A phenylalanine in one of the target's helices gives this site its character: it is an aromatic patch among charged and polar neighbours, and two residues of the binder's third loop rest against it. The target is UPF0122 protein KBH84_02965 from Proteocatella, and the sequence shown may be only one domain of it. The binder is a nanobody, a single antibody domain that reaches its target mainly through three loops, CDR1, CDR2 and CDR3. Structures and outcomes alike are computed, not measured: each effect reported here rests on how a structure prediction model scored the interface.

Target: MEIDKFVHLNKLFILYKNLLTEKQSTILEYYFGEDLSLGEISDEMSVSRQAVFDTIKRCEGILFDYESKLGLFRKETEENQKLEKIMSILDEISKDYNLKDDRIDVIRDICKELSE
Starting nanobody: QVQLQESGGGLVQAGGSLRVSCAASGRTSSILVTAWFRQAPGKEREFLAAMSRRGRTYYGDSVRGRFTISRDYAKNSVDLQLDGLRPEDTAVYYCAAMDVAALDRDPSYYAYWGQGTQVTVSS

The two are predicted to dock like this:
Amino acid sequence: MEIDKFVHLNKLFILYKNLLTEKQSTILEYYFGEDLSLGEISDEMSVSRQAVFDTIKRCEGILFDYESKLGLFRKETEENQKLEKIMSILDEISKDYNLKDDRIDVIRDICKELSE
Amino acid sequence: QVQLQESGGGLVQAGGSLRVSCAASGRTSSILVTAWFRQAPGKEREFLAAMSRRGRTYYGDSVRGRFTISRDYAKNSVDLQLDGLRPEDTAVYYCAAMDVAALDRDPSYYAYWGQGTQVTVSS
């Protein structure tokens, strides 16, 4: 299923927020975190509703552009898929051979740490 | 990339009810707010109701309590239930969508528009 644009952009925002201006980041924190209307964000930031809308649209373009050039979300997704496959194979091996080895738990912990 | 299609309009007697539905096709993952507007001949487009993808609703003042916006998950549509219809509710009803998750009554923020469905209320 295709991820919706809001969720996708929120993930990009988390990855790239330190590359945005403070004003842009603050508007997007309200936008992604608070489910506020344009009017509510406008009041919080003391700017017009049009300025809020324009900032959100600009930031969407910036975030997609960063991702097109840097690919951090794509790389994270690919890495997490590989980590899940590793953990799945570990589970299969443990079950197939009835293994009770603390080193398997250490490997799982490392995989979980890498996927955070 | 997004196409919106309204349905459910028609002729109804005063006091009656109708349900209009908005179906979306194309890149629907970019639709974050869906709204209903209407336009009578010679008048400006009037905001009726909006719904965010997460279910937050916002209503226009003139239709509060008579019209209800809802999502039909089975049809994957955003519907507007029109109750207590009056002759002055006669208009073309338009579905619109925004790719920013911020409820607003101003039509200029809405990037996608349907072709409209006629609702006619006889006296």
């Amino acid at each position: 299923m295709e991820i919706d644009k809001f969720v996708h952009l929120n993930k990009l925002f988390i990855l790239y927020k330190n590359l945005l201006t403070e004003k842009q980041s603050t508007i997007l924190e309200y936008y992604f975190g608070e489910d506020l209307s344009l009017g509510e964000i406008s009041d919080e930031m003391s700017v017009s509703r049009q300025a809020v809308f324009d900032t959100i649209k600009r930031c969407e373009g910036i975030l997609f552009d960063y991702e097109s050039k840097l690919g951090l979300f794509r790389k994270e997704t690919e890495e997490n898929q590989k980590l899940e496959k590793i953990m799945s194979i570990l589970d299969e091996i443990s079950k197939d051979y009835n293994l009770k080895d603390d080193r398997i738990d250490v490997i799982r912990d490392i995989c979980k740490e890498l996927s955070e | 990339q997004v196409q919106l299609q309204e349905s459910g309009g028609g002729l109804v007697q005063a006091g009656g009810s109708l349900r209009v539905s908005c179906a979306a096709s194309g890149r629907t993952s970019s639709i974050l707010v869906t709204a209903w507007f209407r336009q009578a001949p010679g008048k400006e487009r009037e905001f009726l109701a909006a719904m965010s993808r997460r279910g937050r609703t916002y209503y226009g003042d003139s239709v509060r309590g008579r019209f209800t916006i809802s999502r039909d998950y089975a049809k994957n549509s955003v519907d507007l239930q029109l109750d207590g219809l009056r002759p002055e509710d006669t208009a073309v009803y338009y579905c619109a969508a925004m790719d920013v998750a911020a409820l607003d009554r101003d039509p200029s923020y809405y990037a996608y528009w349907g072709q409209g469905t006629q609702v006619t209320v006889s006296s």

Residues are numbered sequentially along each chain, not by an antibody scheme. The phenylalanine is the target's Phe53. In the starting model, the binder's Val100 and Tyr109, both in CDR3, pack against it. Around it lie the target's basic Lys5, Arg49 and Lys57 and its acidic Asp4, Asp35 and Glu40. The binder answers with opposite charges: Arg53 and Arg56 in CDR2 face the acids, while Asp99 and Asp104 in CDR3 face the bases. CDR1 adds Ser29, hydrogen-bonded to the target's Glu2, and Leu32, which packs on the target's Phe6.

The first variant carried the substitution arginine 56 to tyrosine, in CDR2. It came out behind in the prediction, by a plain margin. Arg56 had formed a salt bridge with the target's Glu40, and its side chain had hydrogen-bonded to the backbone of Asp35. With tyrosine the model could not place the complex reliably, so no new contacts can be read. The likely cost is the positive charge, which tyrosine cannot supply beside two acids. The starting design remained the working design.

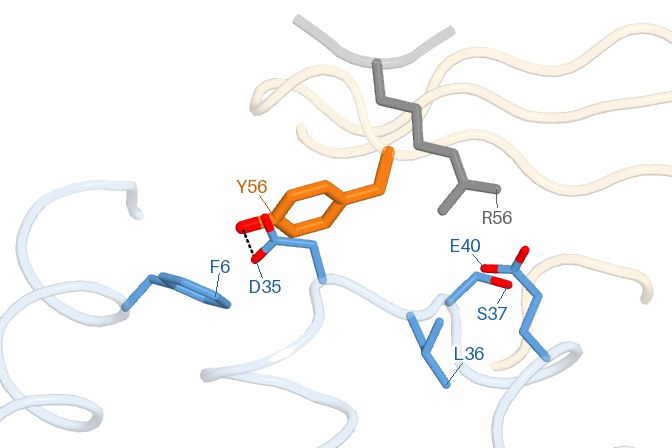
Arginine 56 to tyrosine, with the old side chain in gray, the new one in orange and the target's Phe6, Asp35, Leu36, Ser37 and Glu40 in blue. Each close-up shows one of several predicted models, with close polar atoms joined by dashes; the discussion ignores those that don't recur across predictions.

The second variant changed serine 108 to glutamate, near the end of CDR3. It came out far ahead in the prediction and became the working design. Ser108 had made no lasting contact, and Glu108 only grazed the target's Gln50, so the contacts at this position do not explain the size of the gain. Other changes appeared in CDR2: Ser52 hydrogen-bonded to Asp35, Arg53 packed on Phe6 instead of Asp4, and the side chain of Arg54 hydrogen-bonded to the backbone of Phe32.

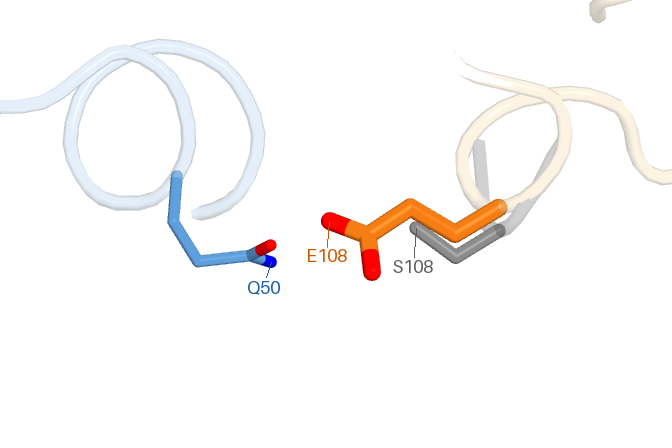
Serine 108 to glutamate, shown with the target's Gln50.

With Glu108 in place, arginine 56 to phenylalanine was tried. This variant fell far behind in the prediction, and the working design stood. Arg56 still had its salt bridge to Glu40 and its hold on Asp35; for Phe56 the model gave no dependable arrangement. Phenylalanine is uncharged and cannot hydrogen-bond through its side chain, which probably suits this acidic corner poorly.

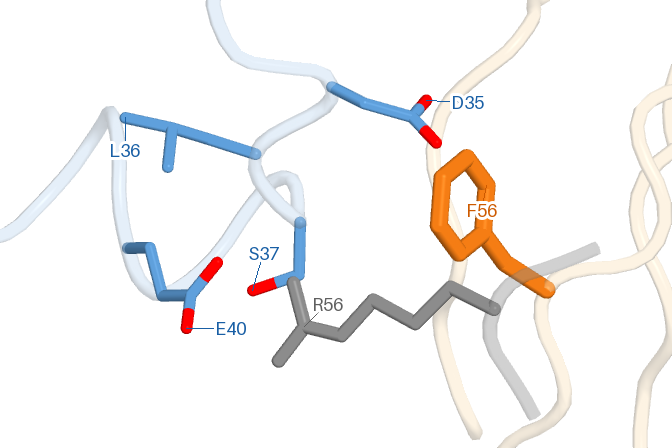
Arginine 56 to phenylalanine, shown with the target's Asp35, Leu36, Ser37 and Glu40.

Arginine 56 to aspartate came out far behind in the prediction as well, and was not kept. This substitution reverses the charge. Where arginine had paired with Glu40, aspartate would bring a negative group towards Glu40 and Asp35, and like charges repel. That is a reasonable inference, although the model settled on no trustworthy pose in which to see it.

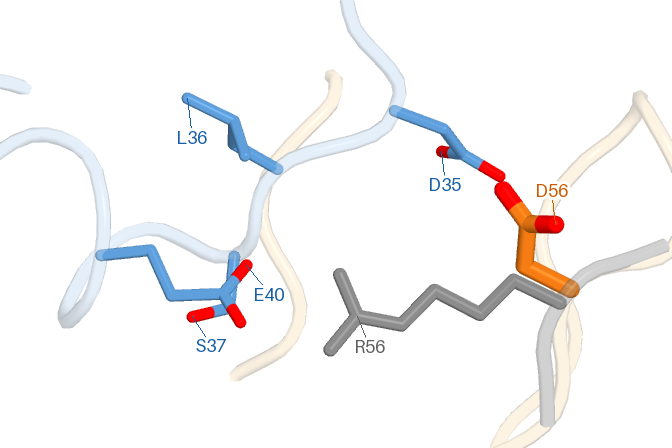
Arginine 56 to aspartate, with the variant laid onto the earlier design's pose beside the target's Asp35, Leu36, Ser37 and Glu40.

In CDR3, valine 100 to alanine left the variant far behind in the prediction, so valine stayed. Val100 had packed on four target residues, Tyr31, Phe53, Ile56 and Lys57. Alanine is also nonpolar but smaller, and it probably fills too little of the space among them. The complex could no longer be modelled with confidence.

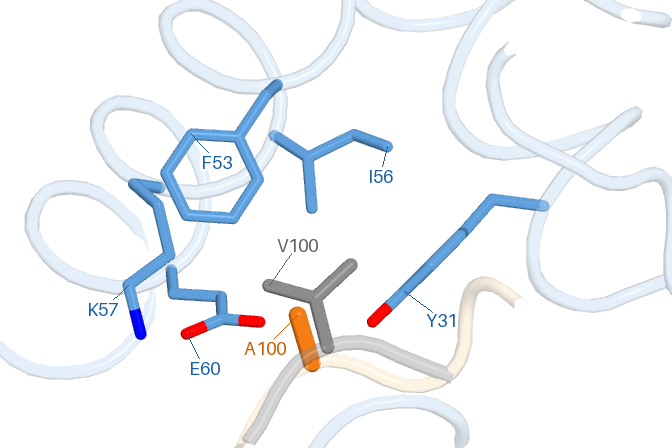
Valine 100 to alanine, shown with the target's Tyr31, Phe53, Ile56, Lys57 and Glu60.

Arginine 54 to proline, in CDR2, was another substitution that came out far behind in the prediction, and it was dropped. Arg54 had packed on Asp35 and hydrogen-bonded through its side chain to the backbone of Phe32. Proline removes the charge, but it also stiffens the chain, and that rigidity may have upset the loop. No reliable pose was left to show how.

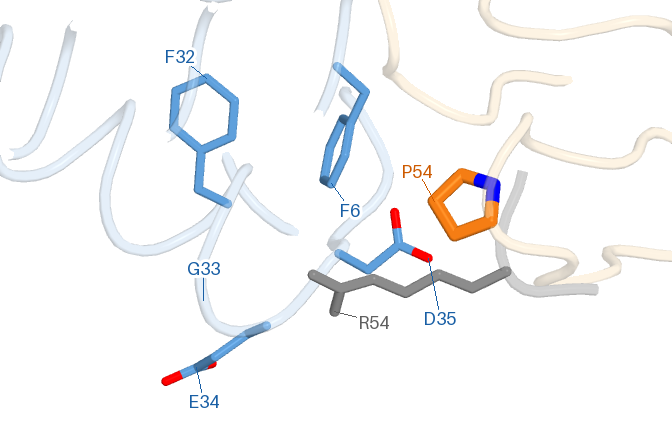
Arginine 54 to proline, shown with the target's Phe6, Phe32, Gly33, Glu34 and Asp35.

At the far end of CDR3, tyrosine 109 to tryptophan finished far behind in the prediction, and tyrosine was retained. Tyr109 had packed on the target's Leu38, Arg49, Gln50 and Phe53, and its side chain had hydrogen-bonded to Gln50, at both the backbone and the side chain. Tryptophan is aromatic too, but bulkier, and may not fit where tyrosine did. The model offered no firm placement to confirm this.

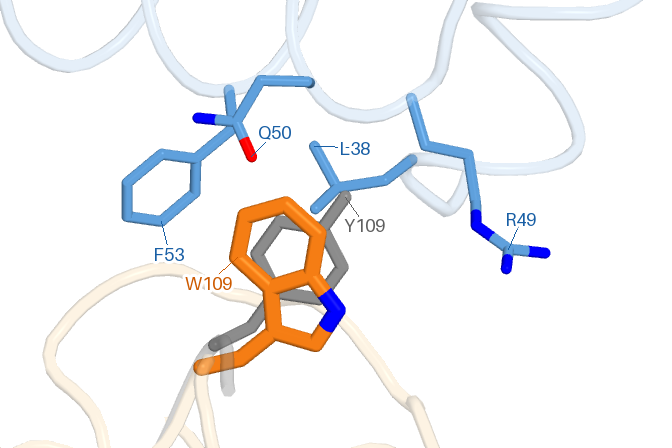
Tyrosine 109 to tryptophan, shown with the target's Leu38, Arg49, Gln50 and Phe53.

Methionine 98 to isoleucine, at the start of CDR3, gave a variant far behind the working design in the prediction, and it went no further. Met98 had packed on Phe53. Isoleucine is just as greasy, so lost hydrophobicity is not the answer; its stiffer, branched shape may be. That remains a guess, because the variant's pose was uncertain and the single known contact does not account for so large a drop.

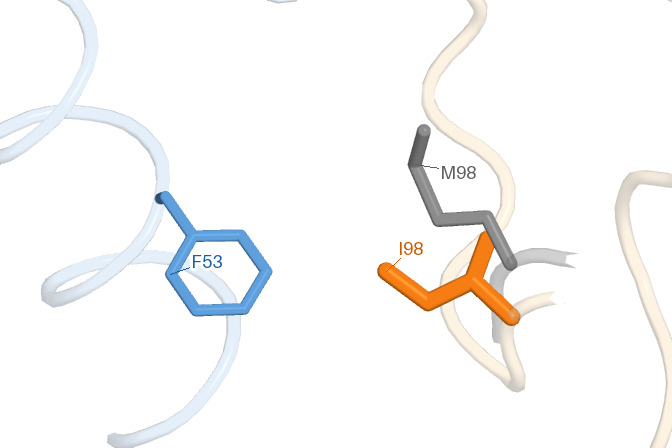
Methionine 98 to isoleucine, shown with the target's Phe53.

Leucine 103 to alanine, in the middle of CDR3, came out ahead in the prediction, plainly though not by a large margin, and was carried forward alongside Glu108. Leu103 had packed on Ser37 and shared a backbone-to-backbone hydrogen bond with Leu38. Ala103 kept that bond and gave up the packing. The binder's Tyr58 now packed on Ser37, and Ala102 added a contact with Tyr31, while Arg54 lost its bond to Phe32 and Arg56 its packing on Asp35. The smaller side chain may have made room for Tyr58.

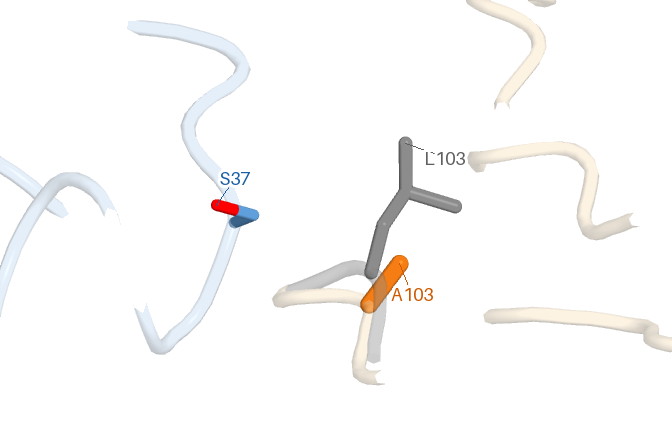
Leucine 103 to alanine, shown with the target's Ser37.

On this new working design, tyrosine 109 to phenylalanine came out level in the prediction, and tyrosine was kept. The substitution removes only a hydroxyl group. Both side-chain hydrogen bonds to Gln50 went with it, yet Phe109 still packed on Leu38, Gln50 and Phe53, and on Arg49 too. The aromatic ring seems to matter more here than the hydroxyl.

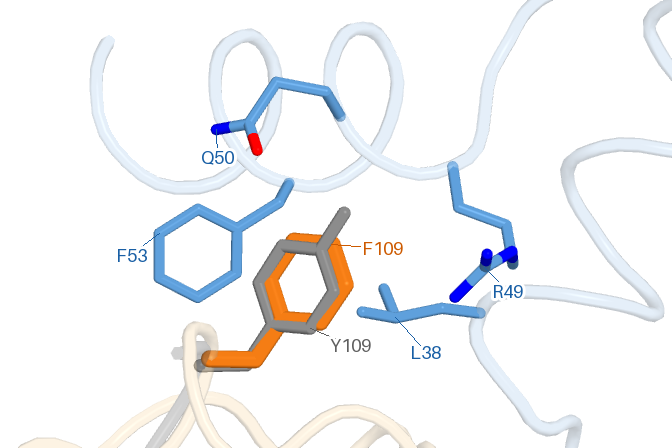
Tyrosine 109 to phenylalanine, shown with the target's Leu38, Arg49, Gln50 and Phe53.

Tyrosine 58 to lysine, in CDR2, came out far behind in the prediction and was set aside. Tyr58 had packed on Ser37; Lys58 hardly reached it. Elsewhere, Arg56 regained its packing on Asp35, but Arg53 lost its salt bridge with Asp4. A positive charge might look welcome near these acids, yet it did not make up for the tyrosine, perhaps because lysine has no flat ring to lay against the target.

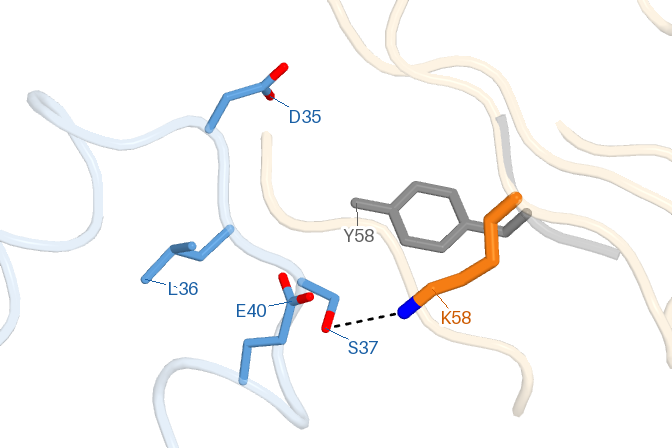
Tyrosine 58 to lysine, shown with the target's Asp35, Leu36, Ser37 and Glu40.

Arginine 56 to glycine came out behind in the prediction, plainly rather than drastically, and arginine held its place. Gly56 has no side chain with which to meet Glu40, though its own backbone formed a hydrogen bond to Asp35. Nearby, Arg54 packed on Phe6 and hydrogen-bonded to the backbones of Phe32 and Glu34, while Ser29 lost its bond to Glu2. The missing charge opposite Glu40 probably outweighed those gains.

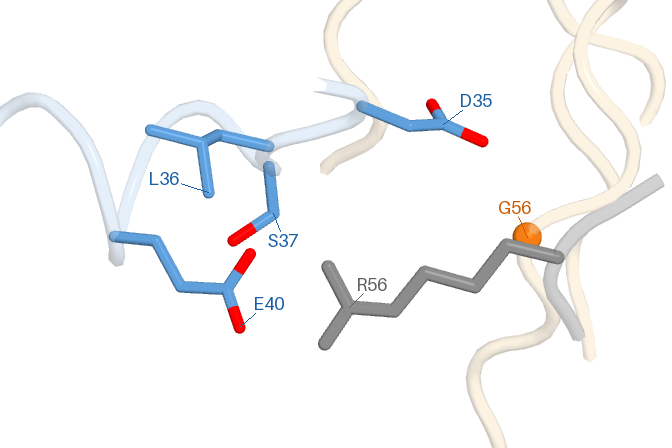
Arginine 56 to glycine, shown with the target's Asp35, Leu36, Ser37 and Glu40.

Position 108 was revisited with glutamate 108 to leucine, which came out about even in the prediction; glutamate stayed. The faint touch on Gln50 disappeared, and so did the hydrogen bond between Ser29 and Glu2, without a clear effect. An acidic charge at position 108 therefore does not seem essential, which fits the lack of any firm contact there.

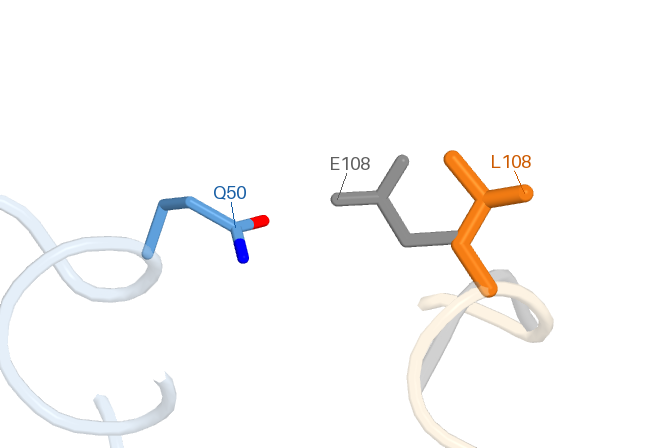
Glutamate 108 to leucine, shown with the target's Gln50.

Arginine 54 to alanine also matched the working design in the prediction, and was not adopted. Both side chains packed on Asp35, and no other contact changed. The long, charged arginine therefore seems dispensable at this position, which makes proline's rigidity the likelier source of the trouble seen with that residue.

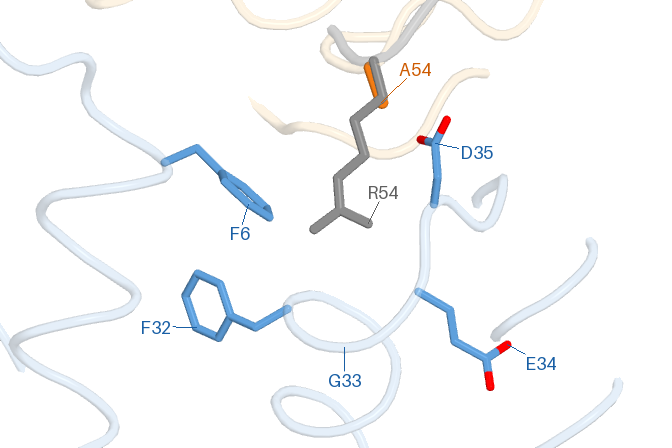
Arginine 54 to alanine, shown with the target's Phe6, Phe32, Gly33, Glu34 and Asp35.

Tyrosine 109 to threonine came out behind in the prediction by a plain margin, leaving tyrosine in place. Thr109 kept its packing on Phe53 but lost Leu38, Gln50 and both hydrogen bonds. The binder's Asp106 gained a salt bridge with Arg49, which was not enough to compensate. Threonine has a hydroxyl but no ring, so the loss probably reflects the missing aromatic surface.

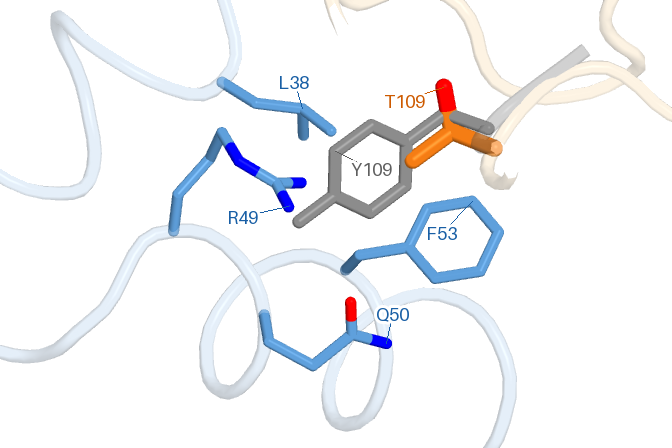
Tyrosine 109 to threonine, shown with the target's Leu38, Arg49, Gln50 and Phe53.

Arginine 56 to tryptophan put the variant far behind in the prediction, and arginine survived again. The side chain that had paired with Glu40 and held the backbone of Asp35 gave way to a large, neutral ring system, and the model lost its grip on the pose. As with the other replacements here, the absent positive charge is the simplest explanation.

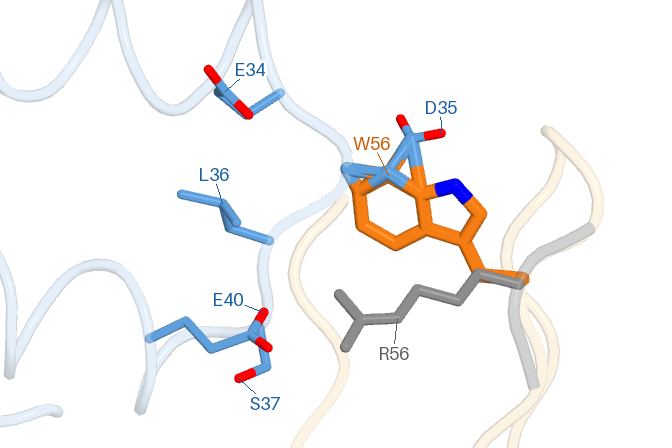
Arginine 56 to tryptophan, shown with the target's Glu34, Asp35, Leu36, Ser37 and Glu40.

Alanine 102 to isoleucine, in CDR3, came out far behind in the prediction and was not carried on. Ile102 kept all of alanine's packing, on Tyr31, Ser37 and Leu38, and added Ile56. Arg54 also regained its bond to the backbone of Phe32, but the backbone bond between the binder's Ala103 and Leu38 was lost. The bulkier side chain may have pushed the loop out of place, so more contact did not mean a better prediction.

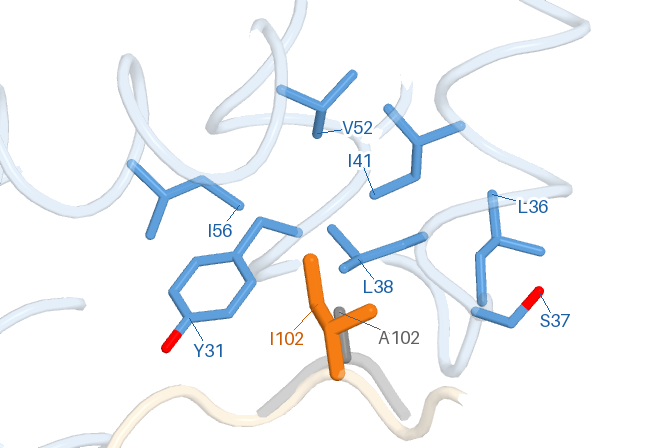
Alanine 102 to isoleucine, shown with the target's Tyr31, Leu36, Ser37, Leu38, Ile41, Val52 and Ile56.

Alanine 103 to histidine came out plainly behind in the prediction, so alanine remained. His103 packed on Ser37 and preserved the backbone bond to Leu38. Around it, however, Tyr58 exchanged its packing on Ser37 for a hydrogen bond to the backbone of Asp35, and Arg56 lost both its salt bridge with Glu40 and its bond to Asp35, keeping only packing on Asp35. Tyr109 gained packing on Arg49. The larger side chain probably crowded its neighbours.

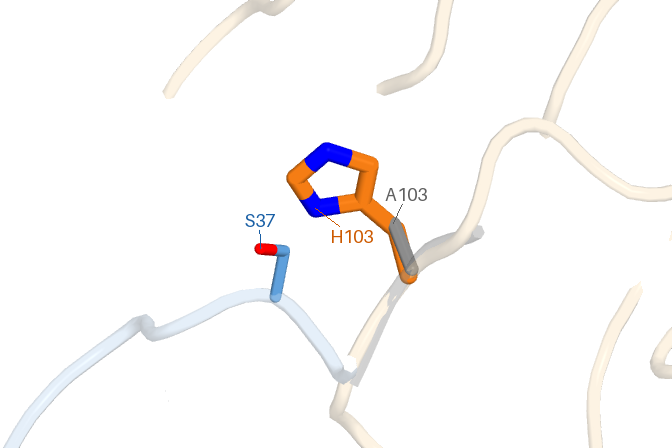
Alanine 103 to histidine, shown with the target's Ser37.

The best design overall was the working design with two substitutions, serine 108 to glutamate and leucine 103 to alanine. It came out far ahead of the starting nanobody in the prediction, though its modelled interface earns only moderate confidence.

Final nanobody: QVQLQESGGGLVQAGGSLRVSCAASGRTSSILVTAWFRQAPGKEREFLAAMSRRGRTYYGDSVRGRFTISRDYAKNSVDLQLDGLRPEDTAVYYCAAMDVAAADRDPEYYAYWGQGTQVTVSS

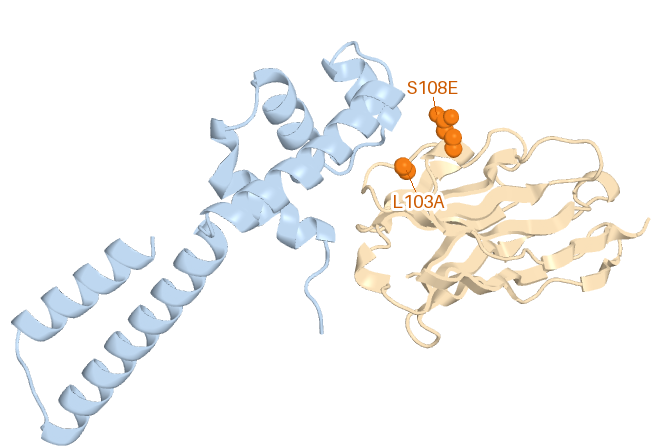
The whole final complex, with the target in pale blue, the binder in pale orange and the side chains that differ from the start as orange spheres.

What this target wants, as far as the predictions go, is a binder that respects both its acids and its aromatic patch. Opposite Glu40 and Asp35, they favor arginine at position 56: aromatic, acidic and minimal replacements all fell behind. At position 58 they favor tyrosine over lysine. Position 54 is more forgiving, since alanine matched arginine, but proline is best avoided.

Against Phe53 and its neighbours, the predictions favor valine at 100, methionine at 98 and a single aromatic ring at 109, where tyrosine and phenylalanine were level, tryptophan was too much and threonine too little. Small side chains suit positions 102 and 103, where alanine did better than isoleucine at the first and than leucine or histidine at the second. At 108, glutamate improved on serine and leucine equalled glutamate, so the benefit is not tied to charge, and its cause remains open.

Asp99, Ala101 and Asp104 in CDR3, along with Ser29, Leu32 and Arg53, also make contacts in the final model. None of them was varied, so their importance is suggested rather than tested. The broader lesson is to keep matched charges and well-fitting side chains, and to be wary of adding bulk for the sake of one more contact.